Varying an antibody Fv against a GIY-YIG nuclease superfamily protein

The target is a GIY-YIG nuclease superfamily protein from Bacteroidota: MFTVYILYSHKFNQIYIGYTSDLPNRFLSHNELATKGHTIKYRPWVIAYTEEYQSKTEAIKRENYLKSTQGRKFARDIIQEKFDSPDG

The starting Fv, numbered sequentially along its heavy (H:) and light (L:) chains, is: VH: QVQLVQSGAEVKKPGSSVKVSCKASGYSFTNDVFSWVRQAPGQGLEYLGYILAYVGIANYNDKFKGRVTITADKSTSTAYMELSSLRSEDTAVYYCARHIVLLTGNVIEVWGQGTMVTVSS VL: DVVMTQSPLSLPVTLGQPASISCRSSQSLVDEDGYISLYWFQQRPGQSPRRLIYKVSELDSGVPDRFSGSGSGTDFTLKISRVEAEDVGVYYCMQIKQSPWTFGQGTKLEIK

Structure prediction before any mutation:
């Protein structure tokens, strides 16, 4: 089981897109454990979105799409709907 | 202040199931990782699994292979661990722990008081 | 599974003297991102475990500076510079590099 995920940093208005077979562990790493990499600069992170796949190949394909221009627009739309526009 | 309060001690027969609750207070129940650890009498610590509570995604120790289910209920700020097909070797204190991501990017770790589960005929 | 091996398993110490606990992992705890996924926990008699140290050497909030952690790769050490009565309990190392997260057997620290 592989999870494709989108992280959002409210503090910096930044997104991160990745995949993992162990989302809870990977989430803690992004927020506490890693000493290098992009995600350290923009802590703290929240989970904005997830999709699950049975195969690693399918997860990588989806991650690559989400990192494209059209995919990042999709990611930003999800973040806007989830965090910026509470239902009235 | 951050607290985790677990459900009370239970005595169970072999073959039955137990469901332990862990109610969180203090910080918002968002993007937290809850983990479950057990300790048999006079023994060390052993992880059962953990859950990213907001999205309900869990990972389990394969040793327990289908006998453990970990869930979370955002509306009540409560995590649950259910262990089925109980055996005498499942007699232990069961702990929940919460890993809270602070706005500073630090993660603090809080433990519940433990729940004694005794499996005997 | 990553096997965590502690020594000694029993550690009697005189008040005010130093204590040292070793932990060895069956494989390197260095992640592909270059960090080391090693924690230390304390469990006082009758209490829940408490995290002392994360990332080998970083003290958790509220942990006295007489505690220190060090190590690399597969060999790690927890030190207490001057043991106090409140330090009695069992100490565990733990790895979170891979699932399942695993603990060492524990080291029981006692005042002699």
């Amino acid at each position: 089981m592989f999870t494709v995920y989108i992280l959002y940093s409210h503090k910096f208005n930044q997104i991160y897109i990745g995949y993992t077979s162990d989302l809870p562990n990977r989430f803690l790493s992004h927020n506490e454990l890693a000493t290098k990499g992009h995600t350290i600069k923009y802590r703290p992170w929240v989970i904005a979105y997830t999709e699950e796949y049975q195969s690693k190949t399918e997860a990588i394909k989806r991650e690559n799409y989400l990192k494209s221009t059209q995919g990042r627009k999709f990611a930003r739309d999800i973040i806007q709907e989830k965090f910026d526009s509470p239902d009235g | 202040q951050v607290q985790l309060v677990q459900s009370g001690a239970e005595v169970k027969k072999p073959g039955s199931s137990v469901k332990v609750s862990c109610k969180a207070s203090g910080y918002s129940f968002t993007n937290d990782v809850f983990s479950w650890v057990r300790q048999a009498p006079g023994q060390g610590l052993e992880y059962l699994g953990y859950i990213l509570a907001y999205v309900g995604i869990a990972n389990y120790n394969d040793k327990f292979k289908g006998r453990v289910t970990i869930t979370a209920d955002k509306s009540t700020s409560t995590a649950y661990m259910e262990l089925s097909s109980l055996r005498s070797e499942d007699t232990a204190v069961y702990y929940c722990a919460r890993h809270i991501v602070l706005l500073t990017g630090n993660v603090i770790e809080v433990w519940g008081q433990g729940t004694m589960v005794t499996v005997s005929s | 599974d990553v096997v965590m091996t502690q020594s000694p398993l029993s550690l009697p110490v005189t008040l005010g003297q130093p204590a040292s606990i070793s932990c060895r992992s069956s494989q390197s705890l260095v992640d592909e991102d270059g960090y080391i996924s090693l924690y230390w926990f304390q469990q006082r008699p009758g209490q829940s475990p408490r995290r002392l140290i994360y990332k080998v050497s970083e003290l958790d909030s509220g942990v006295p500076d007489r505690f220190s952690g060090s190590g690399s790769g597969t060999d790690f050490t927890l030190k207490i510079s001057r043991v106090e009565a409140e330090d009695v309990g069992v100490y565990y190392c733990m790895q979170i590099k891979q699932s399942p997260w695993t603990f060492g057997q524990g080291t029981k620290l006692e005042i002699k």

Every structure and binding outcome here is predicted, not measured.

Is H:Ile57 to Leu, in CDR-H2, tolerated without loss of affinity? Prediction: No, affinity drops, and the starting design remains the current lead. Isoleucine rests against the target's Leu23 and Thr50, whereas the leucine variant cannot be docked with confidence. The two are the same size, so the position of the branch probably matters.

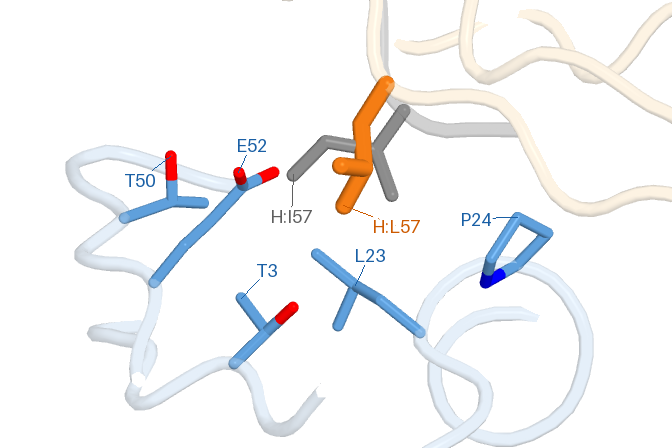
H:Ile57 to Leu near target Leu23, Thr50 and Glu52, with the old side chain gray, the new one orange and target residues blue. Dashes in these pictures mark polar contacts in a single prediction; the description keeps to bonds found in a majority of the models.

Does L:Ser99 to Lys, in CDR-L3, impair binding? Prediction: No, binding is left intact. Serine only grazes target Asp22, while lysine reaches the backbone of target Ser21 with a hydrogen bond. Ordering such a flexible side chain may cost what the bond earns. The change is not kept.

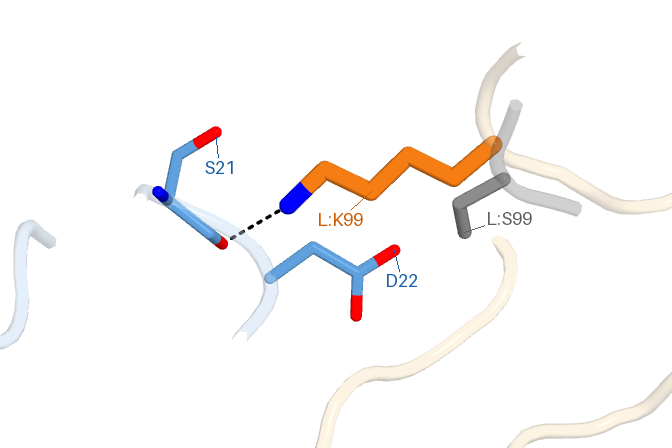
L:Ser99 to Lys, with target Ser21 and Asp22.

Does L:Trp101 to Ile, in CDR-L3, do anything to binding at all? Prediction: Yes, it weakens it. Tryptophan lies against the target's helical residues Asn25 and Leu28, and with isoleucine no reliable binding mode emerges. A small branched group presumably cannot cover the same surface, and tryptophan stays.

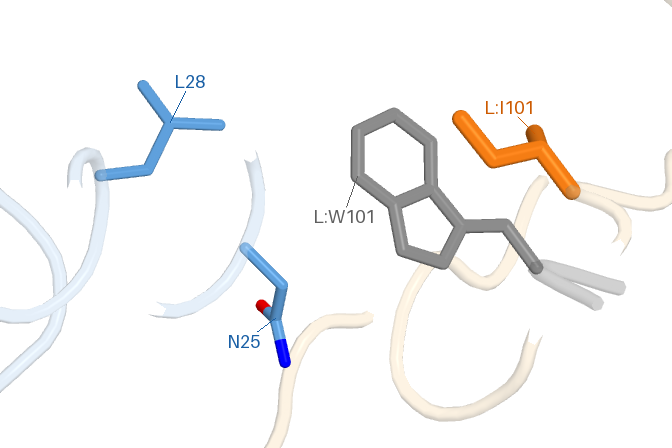
L:Trp101 to Ile, with target Asn25 and Leu28.

Can H:Leu103 to Ile, in CDR-H3, be made without losing affinity? Prediction: Yes, affinity is essentially unchanged. Either residue merely brushes target Pro44, so there seems to be little packing to disturb. The current lead stands.

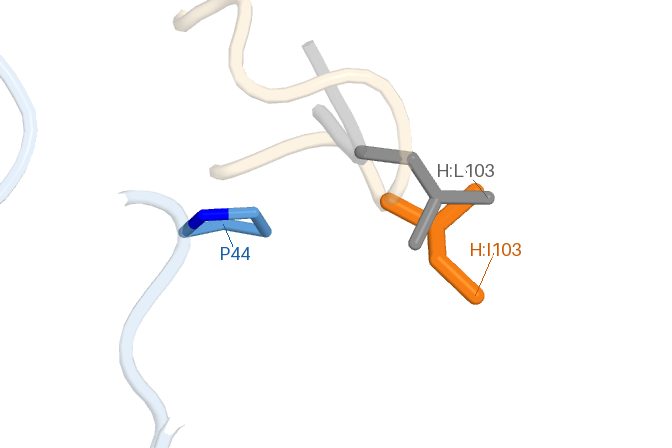
H:Leu103 to Ile, with target Pro44.

Does L:Tyr35 to Gly, in CDR-L1, impair binding? Prediction: No, it improves binding greatly, and this variant becomes the current lead. Tyrosine hydrogen-bonds to target Ser29 and leans on target Leu33 and Ala34, while glycine makes only glancing contact. Nearby, however, L:Asp33 now meets target Ala34 and forms backbone-to-backbone hydrogen bonds with target Thr35 and Lys36. Less bulk and a freer backbone probably let the two loops settle together, outweighing both the tyrosine's contacts and a lost contact between H:Val55 and target Ile47.

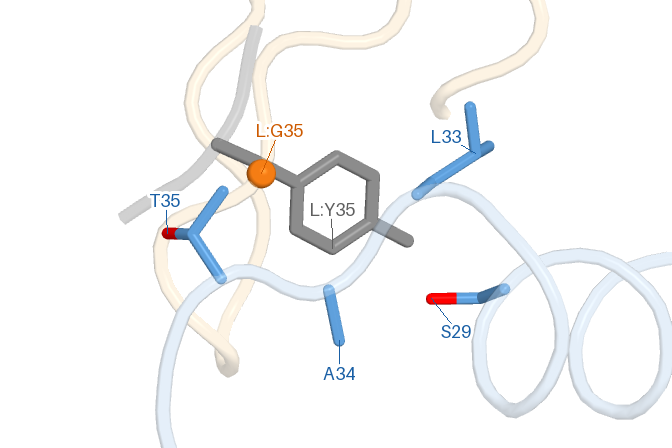
L:Tyr35 to Gly, with target Ser29, Leu33, Ala34 and Thr35.

Does L:Trp101 to Thr have any effect on binding? Prediction: Yes, it weakens it, and the change is dropped. In the current lead, tryptophan hydrogen-bonds to target Asn25 besides covering that residue and Leu28. Threonine, apparently too short, holds no lasting contact. Heavy-chain contacts shift too, including the loss of a hydrogen bond from H:Tyr54 to target Lys82.

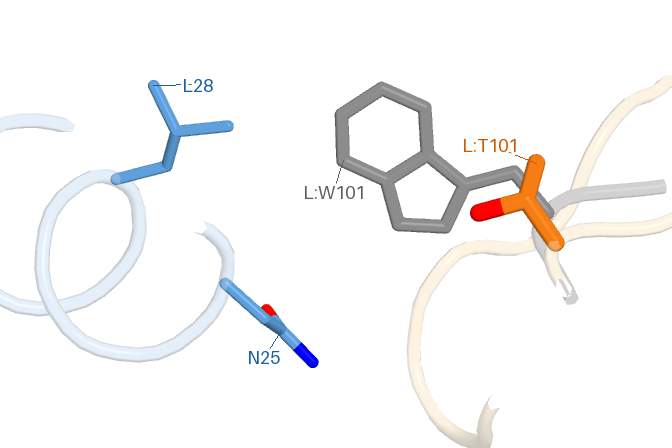
L:Trp101 to Thr, with target Asn25 and Leu28.

Is L:Ile96 to Arg, in CDR-L3, tolerated without loss of affinity? Prediction: Yes, and affinity even improves, so arginine joins the current lead. The backbone hydrogen bond to target Asn25 survives, but isoleucine's contact with target Leu33 goes. Elsewhere, H:Tyr50 gains packing against target Asn25, and L:Tyr39 loses its hydrogen bond to target Glu32. This mixed exchange does not clearly explain the gain.

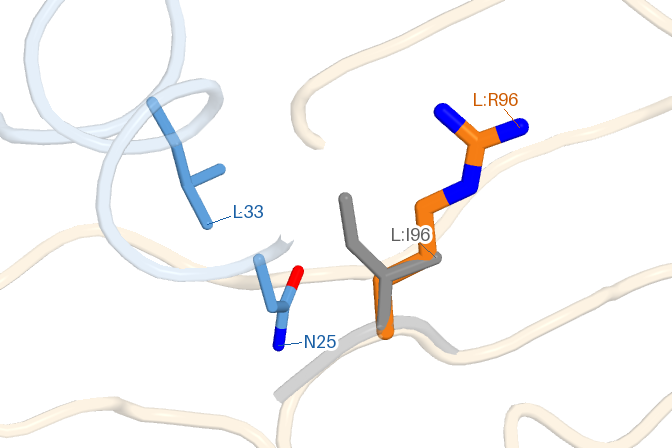
L:Ile96 to Arg, with target Asn25 and Leu33.

Does H:Asn59 to His, in CDR-H2, harm binding? Prediction: No, binding holds about level. Both polar side chains sit against target Asp22. Histidine adds a hydrogen bond to the backbone of target Ser21 without evident benefit, and asparagine is retained.

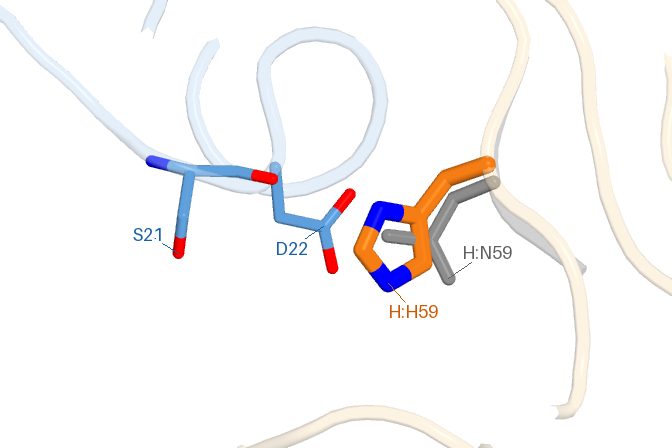
H:Asn59 to His, with target Ser21 and Asp22.

Does H:Val33 to Trp, in CDR-H1, do anything to binding? Prediction: Yes, it weakens it severely. Valine fits against target Pro24 and Leu28, but the tryptophan variant yields no trustworthy complex. The likely reason is that the large indole has no room beside the helix. Valine stays.

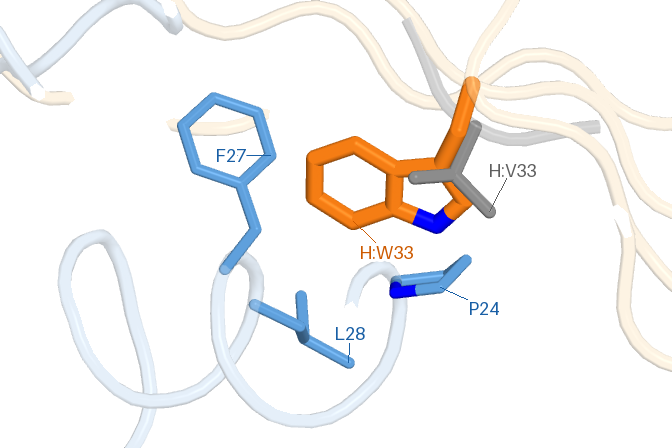
H:Val33 to Trp, with target Pro24, Phe27 and Leu28.

Is L:Ile36 to Glu, in CDR-L1, tolerated? Prediction: Yes, with affinity about the same. Both residues only skim target Leu33, which may be why a charge is acceptable here. L:Glu32 picks up a contact with target Arg26, and L:Tyr39 regains its bond to target Glu32, yet the round leaves the current lead in place.

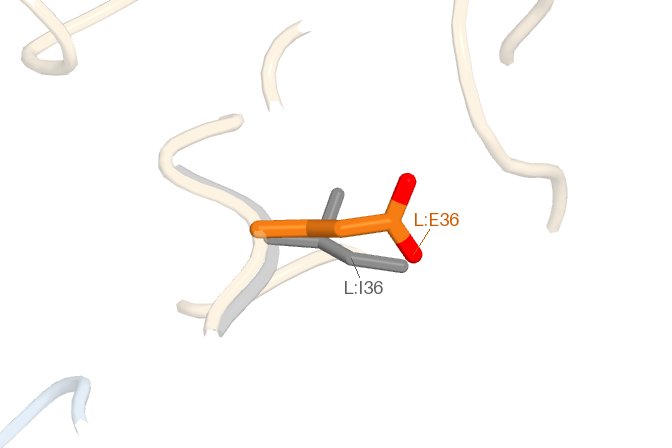
L:Ile36 to Glu, with no target residue close enough to be drawn.

Does H:Leu102 to Ser, in CDR-H3, impair binding? Prediction: No, binding is left intact. Leucine and serine alike scarcely reach target Pro44, suggesting that hydrophobic bulk here adds little to the interface. The change is not carried forward.

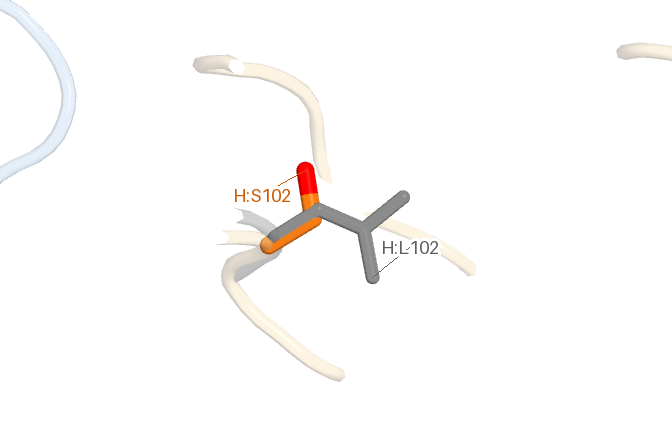
H:Leu102 to Ser, with no target residue near enough to show.

Does H:His99 to Gly, in CDR-H3, matter to binding at all? Prediction: Yes, it weakens it greatly, so histidine remains. Its ring presses on target Leu28, which glycine hardly reaches. H:Tyr50 also loses contact with target Asn25, and L:Asp33 loses a backbone hydrogen bond to target Thr35. Removing the ring plausibly leaves a cavity and loosens the surrounding fit.

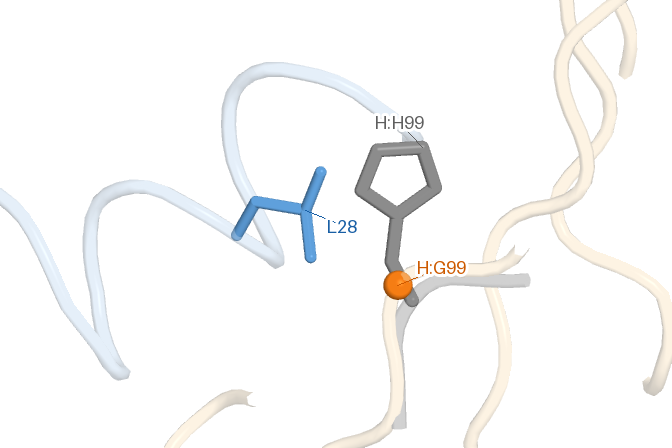
H:His99 to Gly, with target Leu28.

Is L:Trp101 to Ser tolerated without loss of affinity? Prediction: No, affinity falls sharply, and the change is set aside. Serine keeps neither the hydrogen bond to target Asn25 nor the packing against that residue and Leu28. Its hydroxyl can donate a bond as the indole does, but probably lies too far away.

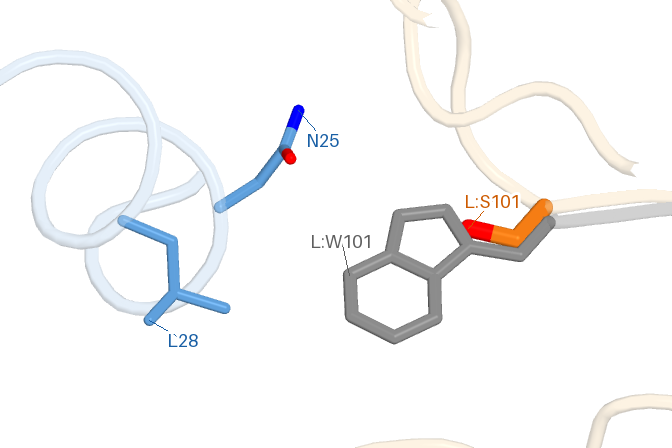
L:Trp101 to Ser, with target Asn25 and Leu28.

Does H:Asn59 to Phe impair binding? Prediction: Yes, binding is badly impaired, and asparagine stays. Phenylalanine still touches target Asp22, but H:Tyr50 loses its packing against target Asp22 and Asn25. New hydrogen bonds from L:Asp31 to target Ser29 and from L:Ser99 to target Asp22 do not compensate. Since histidine is tolerated, the trouble may be a larger, wholly nonpolar ring beside a carboxylate.

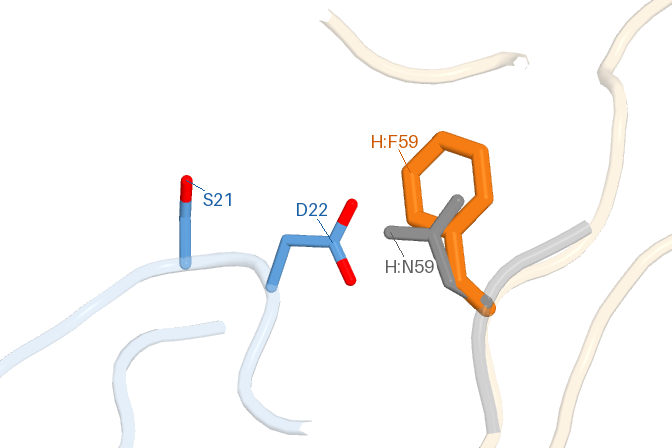
H:Asn59 to Phe, with target Ser21 and Asp22.

Does H:Tyr54 to Glu, in CDR-H2, do anything to binding? Prediction: Yes, it strengthens it, and glutamate enters the current lead. By this round tyrosine has no stable hold on the target, whereas glutamate forms a salt bridge with target Lys82. H:Val55 also comes to rest on target Thr50. Pairing the opposite charges is the likeliest source of the gain.

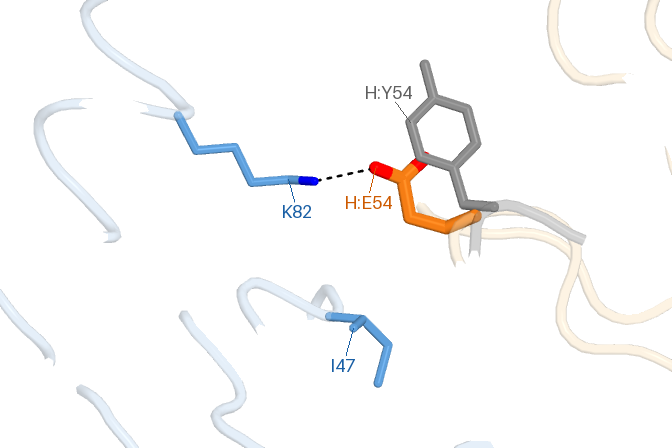
H:Tyr54 to Glu, with target Ile47 and Lys82.

Can L:Trp101 to Met be made without losing affinity? Prediction: No, affinity declines, and tryptophan is kept. Though long and hydrophobic, methionine sustains none of the contacts with target Asn25 and Leu28, and a new contact between H:Glu54 and target Ile47 does not make up for them. Together with isoleucine, threonine and serine, this suggests that the site needs the indole's broad, rigid face, perhaps along with its hydrogen bond.

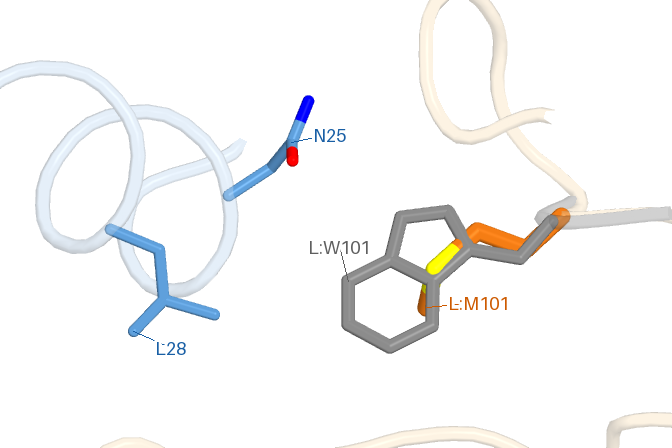
L:Trp101 to Met, with target Asn25 and Leu28.

The best design of the series carries L:Tyr35 to Gly, L:Ile96 to Arg and H:Tyr54 to Glu. Its interface is modelled with confidence, and it is predicted to bind far better than the start.

Its sequence is: VH: QVQLVQSGAEVKKPGSSVKVSCKASGYSFTNDVFSWVRQAPGQGLEYLGYILAEVGIANYNDKFKGRVTITADKSTSTAYMELSSLRSEDTAVYYCARHIVLLTGNVIEVWGQGTMVTVSS VL: DVVMTQSPLSLPVTLGQPASISCRSSQSLVDEDGGISLYWFQQRPGQSPRRLIYKVSELDSGVPDRFSGSGSGTDFTLKISRVEAEDVGVYYCMQRKQSPWTFGQGTKLEIK

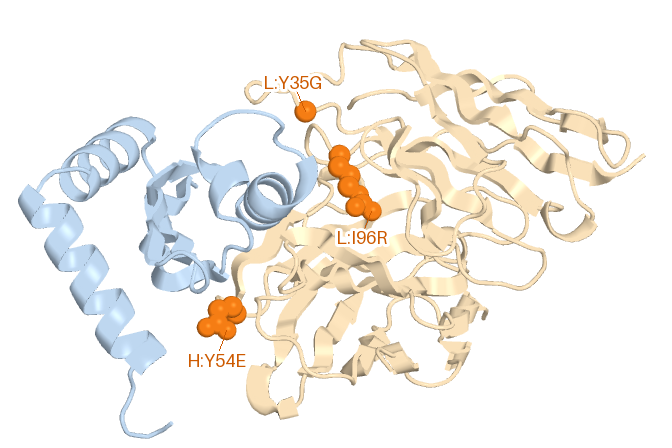
The whole final complex, with the target pale blue, the binder pale orange and the side chains that differ from the start as orange spheres.

So what does this target want from a binder? The predictions favor a close fit around the target's helical Pro24, Asn25 and Leu28, supplied by the indole of L:Trp101, the ring of H:His99 and the compact H:Val33. Beside these, they favor the beta-branched H:Ile57 against target Leu23 and Thr50, and a polar residue, H:Asn59 or histidine in its place, next to target Asp22.

Around that core, they favor L:Gly35, which appears to let CDR-L1 pair with the backbone of target Thr35 and Lys36, and the acidic H:Glu54 facing target Lys82. They also prefer L:Arg96 to isoleucine, for reasons that are less clear.

They argue against shrinking L:Trp101 or H:His99, putting a bulky residue in place of H:Val33, moving the branch of H:Ile57, or setting a nonpolar ring beside target Asp22. The changes tried at the fringe, at H:Leu102, H:Leu103, L:Ile36 and L:Ser99, leave predicted binding about where it is, even when they add a hydrogen bond.